Designing a nanobody against tRNA (cytidine(34)-2'-O)-methyltransferase

The target is tRNA (cytidine(34)-2'-O)-methyltransferase from Pseudomonadota: MFDIVLVHPEIPPNTGNVIRLAANTGARLHLVEPLGFTLEDKQLKRAGLDYHDLATMQVHPSWPACRVALQGKPTYAFTSRAHQLYTDIRYGADDAFVFGAEAQGLPEKILGEFPAERRVRLPMRPGNRSLNLSNAVAIVVYEAWRQQGFR

The starting nanobody, numbered sequentially along its chain, is: QVQLVESGGGVVQPGRSLRLSCAASGFTFIISEMGWYRQAPGKQRELVASINGNGVYKNYADSVKGRFTISRDNSKNTMYLQMNSLKPEDTAVYYCARRLIRLRRGEEPSYYWGQGTQVTVSS

A model of the two together, with the target as the first chain:
Amino acid sequence: MFDIVLVHPEIPPNTGNVIRLAANTGARLHLVEPLGFTLEDKQLKRAGLDYHDLATMQVHPSWPACRVALQGKPTYAFTSRAHQLYTDIRYGADDAFVFGAEAQGLPEKILGEFPAERRVRLPMRPGNRSLNLSNAVAIVVYEAWRQQGFR
Amino acid sequence: QVQLVESGGGVVQPGRSLRLSCAASGFTFIISEMGWYRQAPGKQRELVASINGNGVYKNYADSVKGRFTISRDNSKNTMYLQMNSLKPEDTAVYYCARRLIRLRRGEEPSYYWGQGTQVTVSS
Repeated sequence: MFDIVLVHPEIPPNTGNVIRLAANTGARLHLVEPLGFTLEDKQLKRAGLDYHDLATMQVHPSWPACRVALQGKPTYAFTSRAHQLYTDIRYGADDAFVFGAEAQGLPEKILGEFPAERRVRLPMRPGNRSLNLSNAVAIVVYEAWRQQGFR
Repeated sequence: QVQLVESGGGVVQPGRSLRLSCAASGFTFIISEMGWYRQAPGKQRELVASINGNGVYKNYADSVKGRFTISRDNSKNTMYLQMNSLKPEDTAVYYCARRLIRLRRGEEPSYYWGQGTQVTVSS
């Protein structure tokens, strides 16, 4: 079972899309406070607050609390500043994938906890803006799941 | 509208048991960190136990470890505190609490509180 971590997500529709993605792929979803929205936010509710979908989601007061919940699973941070492409990693069946906030990405303190071999990027054409958070998550989860044979 | 309604308090002799319930409504219970706090006369409100949304992670004050058990039933939007081997020192008003999602870095934890239920342990 994969774990998806969103650190300080800011935009409710993006998180709503990731909630639905996690439910459809059998992944657990973790949100790390602070968030840019409450879970009663109408845009988040519209995007997919089914109680069934929420059963696999957890909200953590801090990154250290989330790290404890991951229990030493192999964990990858996704950042445009990494050298390894997401397709160059051999993913395990129970790996965790960490993504930062829409505007600023992962905080330097959190990113600094990941050695170079655990930092990973998605490629983009030169001069382009960052991928949408929910798109980035979907691309990574489906590549890792493809490597597992979609089991 | 958020509501937290405690029940199950009362007067009991030392060594007896009580079970507290907190019925919750008006928010997304299954993802909310919940807790029991207590306040004895002349003392500050203190954490007794907390539980995360899926019930996997629980915390207890040292003074109640091994005697109290926090649990939740997400299908009923209800949190419980089983209090065994009660002592006179457990006498307090017990509050159900919902920890609010933090929206800003450096912000102190904020809570939504119930009205409280009295627990009195006396010989």

All structures and binding effects here are computed rather than measured, and could be mistaken.

In which direction does G53K+I101Y shift the nanobody's affinity for the target? Prediction: downward. Binder K53 gains contacts with target A55 and M57, but Y101 loses the isoleucine's packing on target L35, and binder I30 and I31 lose nonpolar contacts. The larger side chains may disturb the fit. The starting design remains the reference, meaning the best design so far, from which each candidate is made.

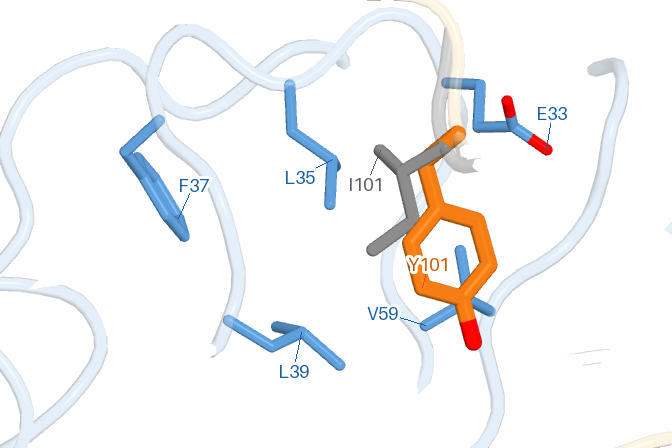
I101Y, with the old side chain gray, the new one orange, and target E33, L35, F37, L39 and V59 blue. Each close-up shows one of several predicted models, with close polar atoms joined by dashes; the text counts only contacts that most of the models share.

Is the interaction likely to be reinforced by F27I+T28I+G53S? Prediction: yes, likely reinforced. In the binder's CDR1 loop, T28 only grazes the target, whereas I28 rests against target L54. Binder I27 and S53 make little contact, so the added nonpolar packing is a plausible cause, though it is not tested alone. This candidate becomes the reference.

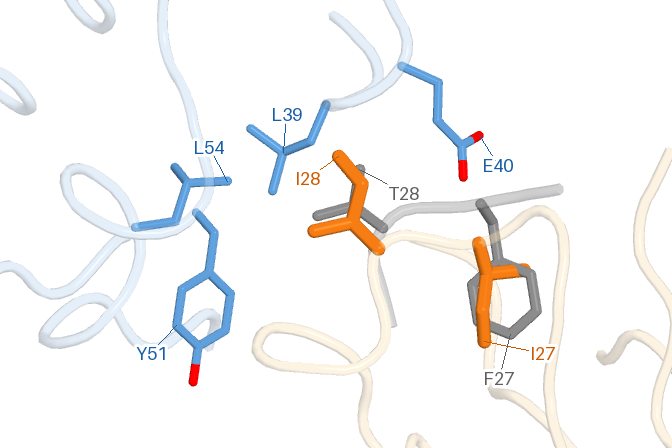
T28I and F27I, with target L39, E40, Y51 and L54.

Does R98K+I101K gain or lose affinity compared with the reference? Prediction: it loses a great deal. The candidate cannot be placed reliably on the target. In the reference's CDR3 loop, R98 forms a salt bridge with target E40, and I101 lies against target E33, L35 and L39. Lysine keeps the charge at 98 but shortens the reach, and at 101 it probably buries a charge among leucines.

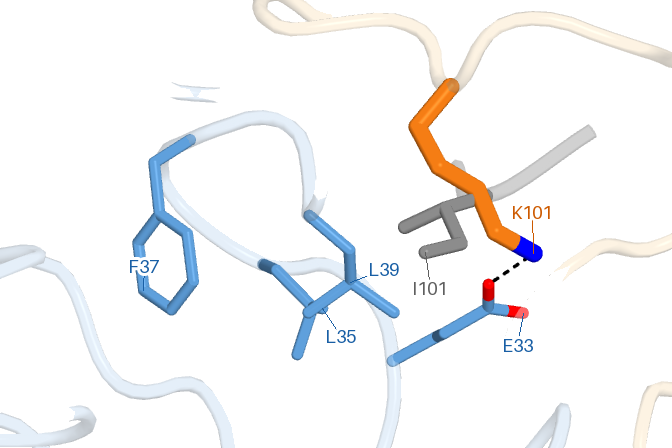
I101K, with target E33, L35, F37 and L39.

Which binds more strongly, I31M+R98N or the reference? Prediction: the reference, by far. No dependable complex emerges. Neutral asparagine cannot reproduce the salt bridge to target E40, and flexible methionine may fit target L39 and M57 less snugly than binder I31 does.

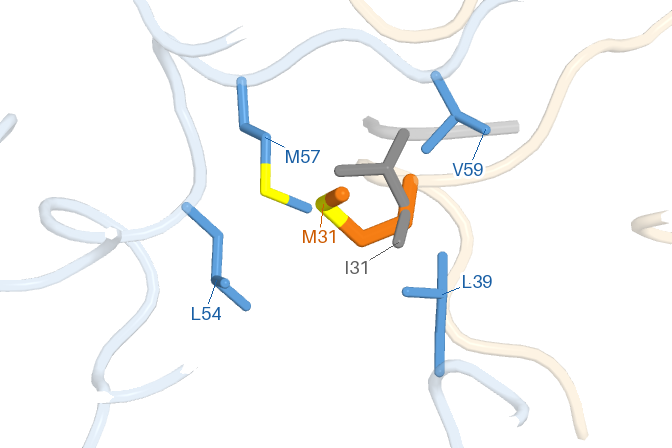
I31M, with target L39, L54, M57 and V59.

What would you expect I30V+R99N to do to binding? Prediction: probably weaken it greatly. The binding geometry is uncertain, but the reference offers clues. Valine shortens a side chain that meets target Y51 and L54, while asparagine removes the charge that pairs with target E33.

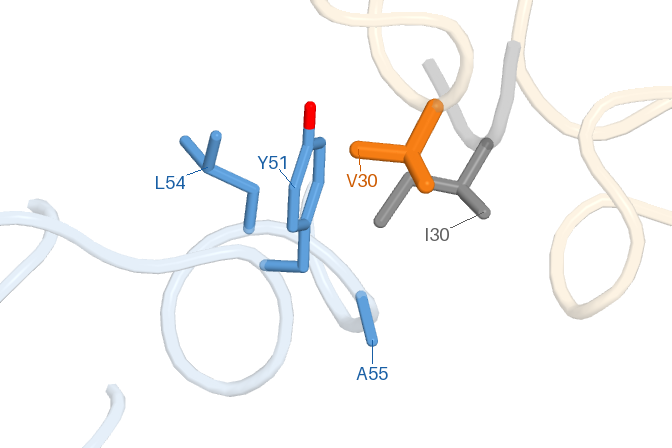
I30V, with target Y51, L54 and A55.

Which way does S53G+R104W move affinity? Prediction: upward. Binder position 53 gives up a faint contact with target M57 and Q58, and W104 only brushes target P34, as the arginine does. These contacts do not explain the gain. Both substitutions enter the reference.

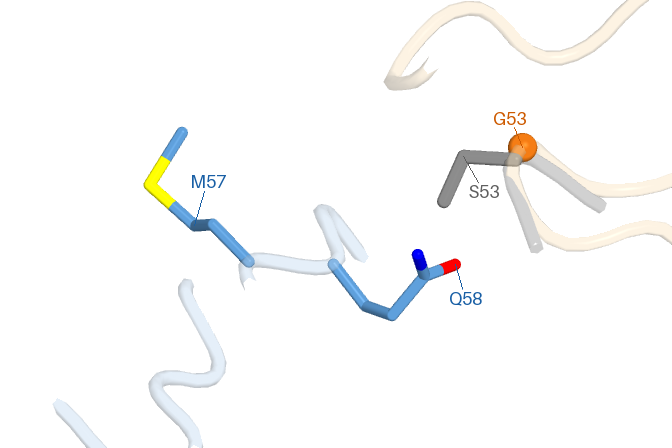
S53G, with target M57 and Q58.

Is I30M+N54K+L103I likely to reinforce the interaction? Prediction: no, it is likely to undermine it severely. In the reference, I30 meets target L54, binder N54 meets target Q58, and L103 meets target F37 and T38. With all three binding loops altered and no trustworthy model of the complex, the loss cannot be assigned to one substitution.

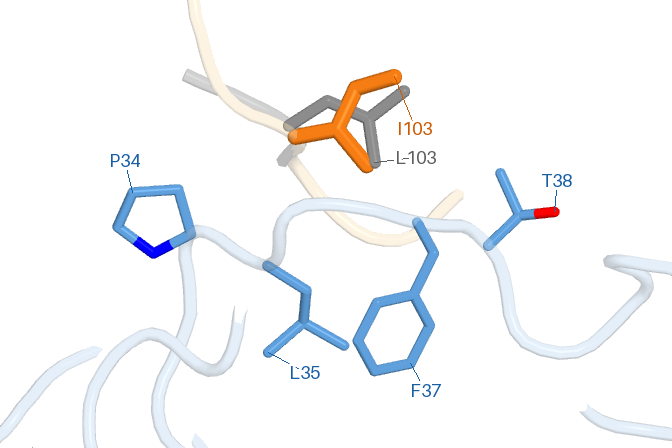
L103I, with target P34, L35, F37 and T38.

Does N54S+W104R gain or lose affinity? Prediction: it loses affinity. Binder N54 sits against target Q58, which the shorter serine scarcely reaches. That may explain the loss, which comes despite a new hydrogen bond from binder R105 to target H8. Removing the tryptophan could also matter, although position 104 still only skims target P34.

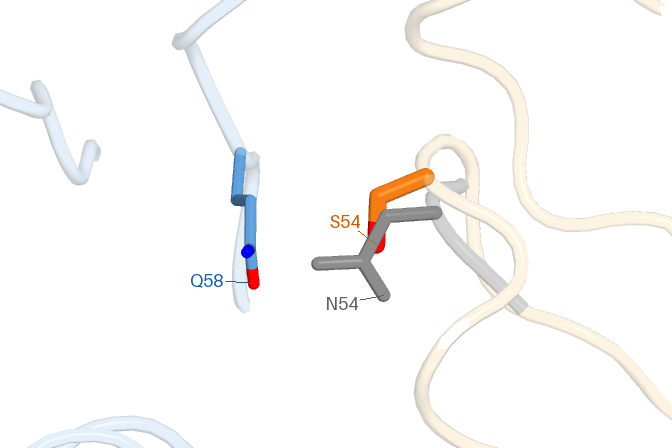
N54S, with target Q58.

Which is the stronger binder, I27N+Y57L or the reference? Prediction: the candidate appears stronger. Binder N27 and I28 both gain backbone hydrogen bonds to target D41, and I28 moves from target L54 to L44. Binder L57 gives up the tyrosine's contacts with target V68 and A69. A polar residue at 27 may help CDR1 settle beside the aspartate, though neither substitution is tested alone. This candidate becomes the reference.

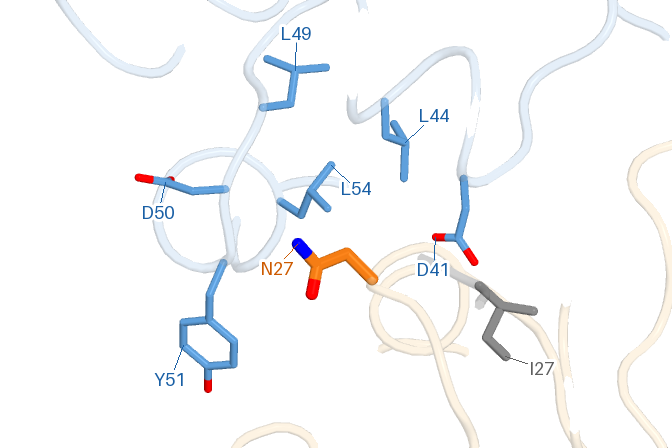
I27N, with the old binder laid onto the new pose near target D41, L44, Y51 and L54.

In which direction does R98H+I101R shift affinity? Prediction: sharply downward. No convincing placement is found. Histidine is short and mostly neutral, making it a poor partner for target E40, and arginine at 101 would bring charge into the nonpolar patch of target L35, L39 and V59.

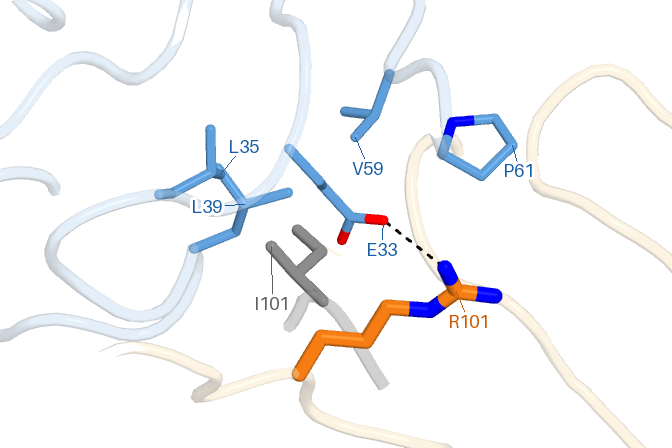
I101R, with target E33, L35, L39, V59 and P61.

Is the interaction likely to be reinforced by I28V+R98H? Prediction: no, likely much undermined. The model leaves the binder's position unsettled. Valine trims a side chain that lies against target E40, D41 and L44, but the recurring losses when binder R98 is replaced cast more suspicion on the missing salt bridge.

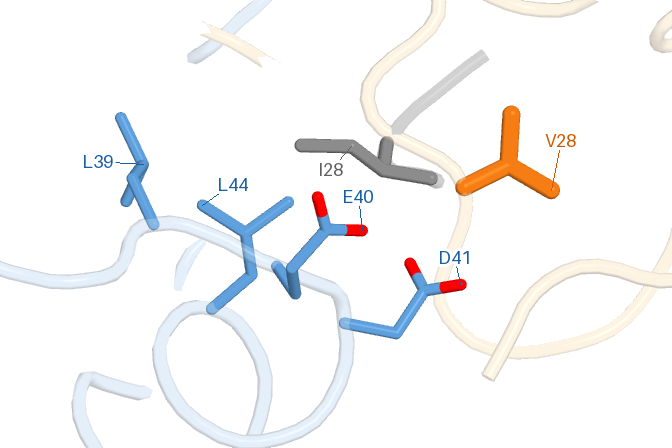
I28V, laid onto the earlier design's pose, with target L39, E40, D41 and L44.

Does N27F+R102A+S110K gain or lose affinity? Prediction: it loses heavily. Binder A102 keeps the backbone hydrogen bonds to target E33 and L35, but lacks the arginine's salt bridge to E33 and its hydrogen bond to the target P61 backbone. Binder F27 loses the bond to target D41, and position 110 makes no lasting contact either way. The lost polar contacts are the likely cause.

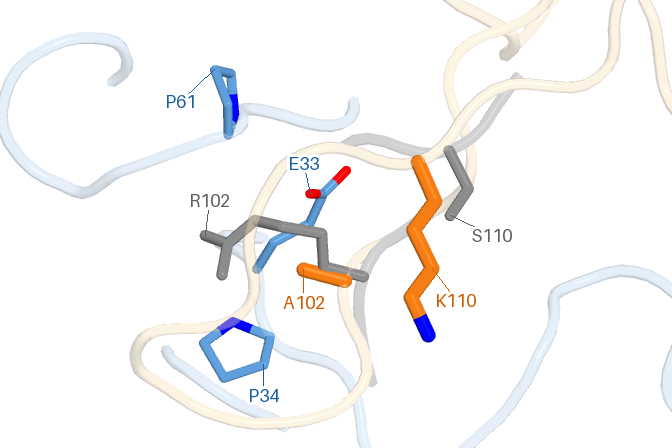
R102A and S110K, with target E33, P34 and P61.

Which binds more strongly, I28A+I101M or the reference? Prediction: the reference. Binder A28 keeps its backbone bond to target D41 but no longer reaches L44. Binder M101 retains target L35, L39 and V59 while losing E33. Staying nonpolar at 101 may be why this candidate suffers less than those with a charge there.

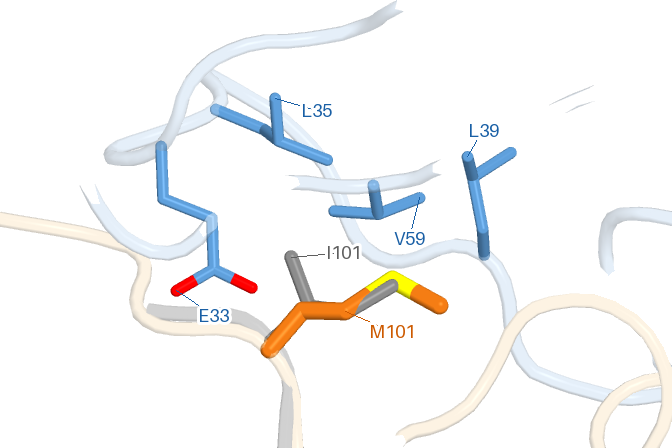
I101M, with target E33, L35, L39 and V59.

What would you expect from R98S+W104R? Prediction: probably much weaker binding. No reliable complex is obtained, and serine has neither the length nor the charge to bridge to target E40. W104R also appears in an earlier, milder loss, which suggests that R98S does much of the damage.

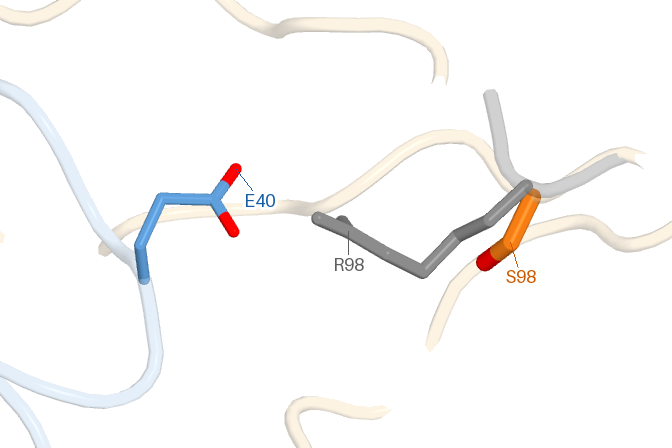
R98S, laid onto the earlier design's pose, with target E40.

Which way does N27F+W104K move affinity? Prediction: downward. Binder positions 27 and 28 both lose their backbone bonds to target D41, and I28 again touches target L54. Position 104 remains at the edge of target P34. This fits the idea that N27 helps position CDR1, though the lysine may contribute to the loss.

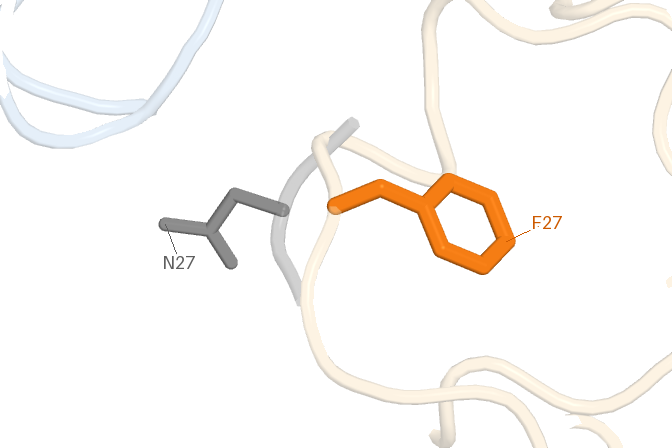
N27F, with the old binder laid onto the new pose and no target residue near enough to draw.

Is I31W+R102K+Y112H likely to reinforce the interaction? Prediction: no, it is likely to undermine it badly. Binder K102 keeps the hydrogen bonds but loses the salt bridge to target E33, despite its positive charge. Bulky W31 adds target L39, yet binder I28 stops packing against target D41 and L44, and I101 leaves target V59, perhaps through crowding. Neither residue at binder position 112 makes a stable contact.

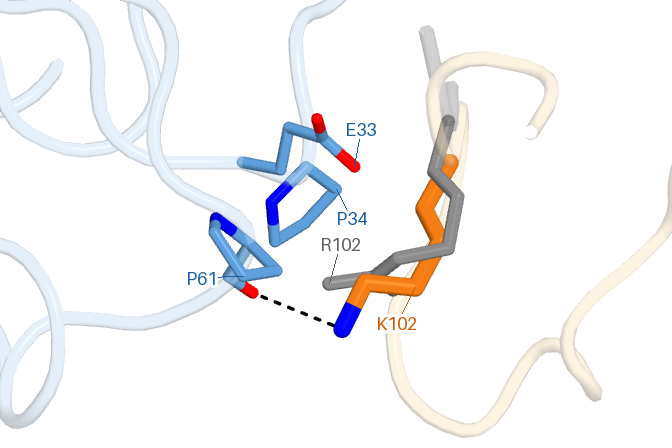
R102K, with target E33, P34 and P61.

Does I101P+R105F gain or lose affinity? Prediction: it loses a great deal. The bound arrangement is unresolved. In the reference, R105 hardly meets target P34, so proline is the likelier cause. It would alter the packing against target L35, L39 and V59, and could distort the hydrogen-bonded backbone of neighboring binder R102.

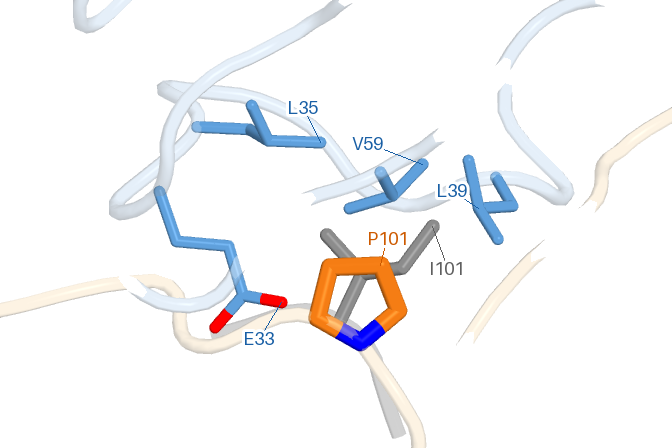
I101P, with target E33, L35, L39 and V59.

Which binds more strongly, I31S+N52S or the reference? Prediction: the reference, by a wide margin. Binder I31 nestles against target L54, M57 and V59, whereas small, polar S31 makes only glancing contact. Binder position 52 loses a faint touch on target Q58. The nanobody shifts and its backbone bonds to target D41 disappear, suggesting that I31 helps anchor CDR1.

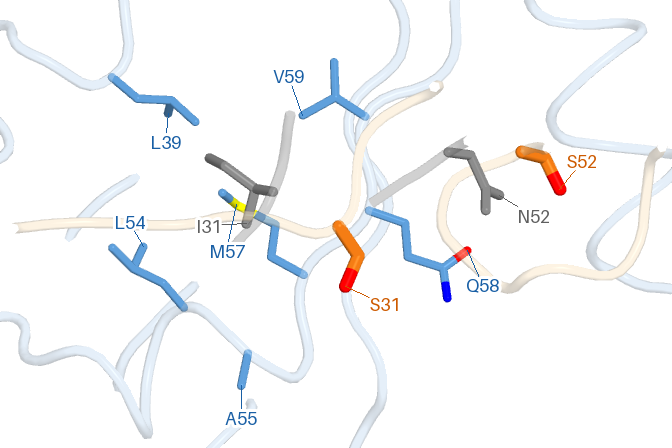
I31S and N52S, with target L39, L54, A55, M57, Q58 and V59.

The best design overall is the reference established by I27N+Y57L. It differs from the start by F27N+T28I+Y57L+R104W and is predicted to bind far better, with a confidently modelled interface.

Its sequence is: QVQLVESGGGVVQPGRSLRLSCAASGNIFIISEMGWYRQAPGKQRELVASINGNGVLKNYADSVKGRFTISRDNSKNTMYLQMNSLKPEDTAVYYCARRLIRLWRGEEPSYYWGQGTQVTVSS

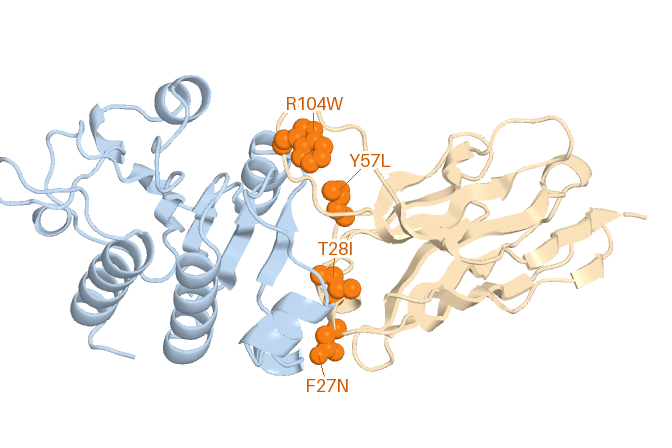
The final complex, with the target pale blue, the binder pale orange, and side chains that differ from the start as orange spheres.

The predictions favor a binder whose CDR3 meets the target's glutamates with arginines: R98 for target E40, and R99 and R102 for target E33. Binder R102 also hydrogen-bonds to the backbone of target L35 and P61. Alongside these charges, they favor medium-sized nonpolar side chains: I101 against target L35, L39 and V59, I31 against target L54, M57 and V59, I30 against target Y51 and L54, and I28 against target L44. Asparagine suits binder position 27, where the loop backbone bonds to target D41, and binder position 54, beside target Q58. Binder L57 and W104 accompany predicted gains without contacts that explain them.

Because the substitutions come in groups, each preference is an inference. With that caution, the predictions argue against replacing the salt-bridging arginines, even with lysine, putting charge or proline at 101, making 31 tiny or very bulky, shrinking 28 or 30, or restoring phenylalanine at 27.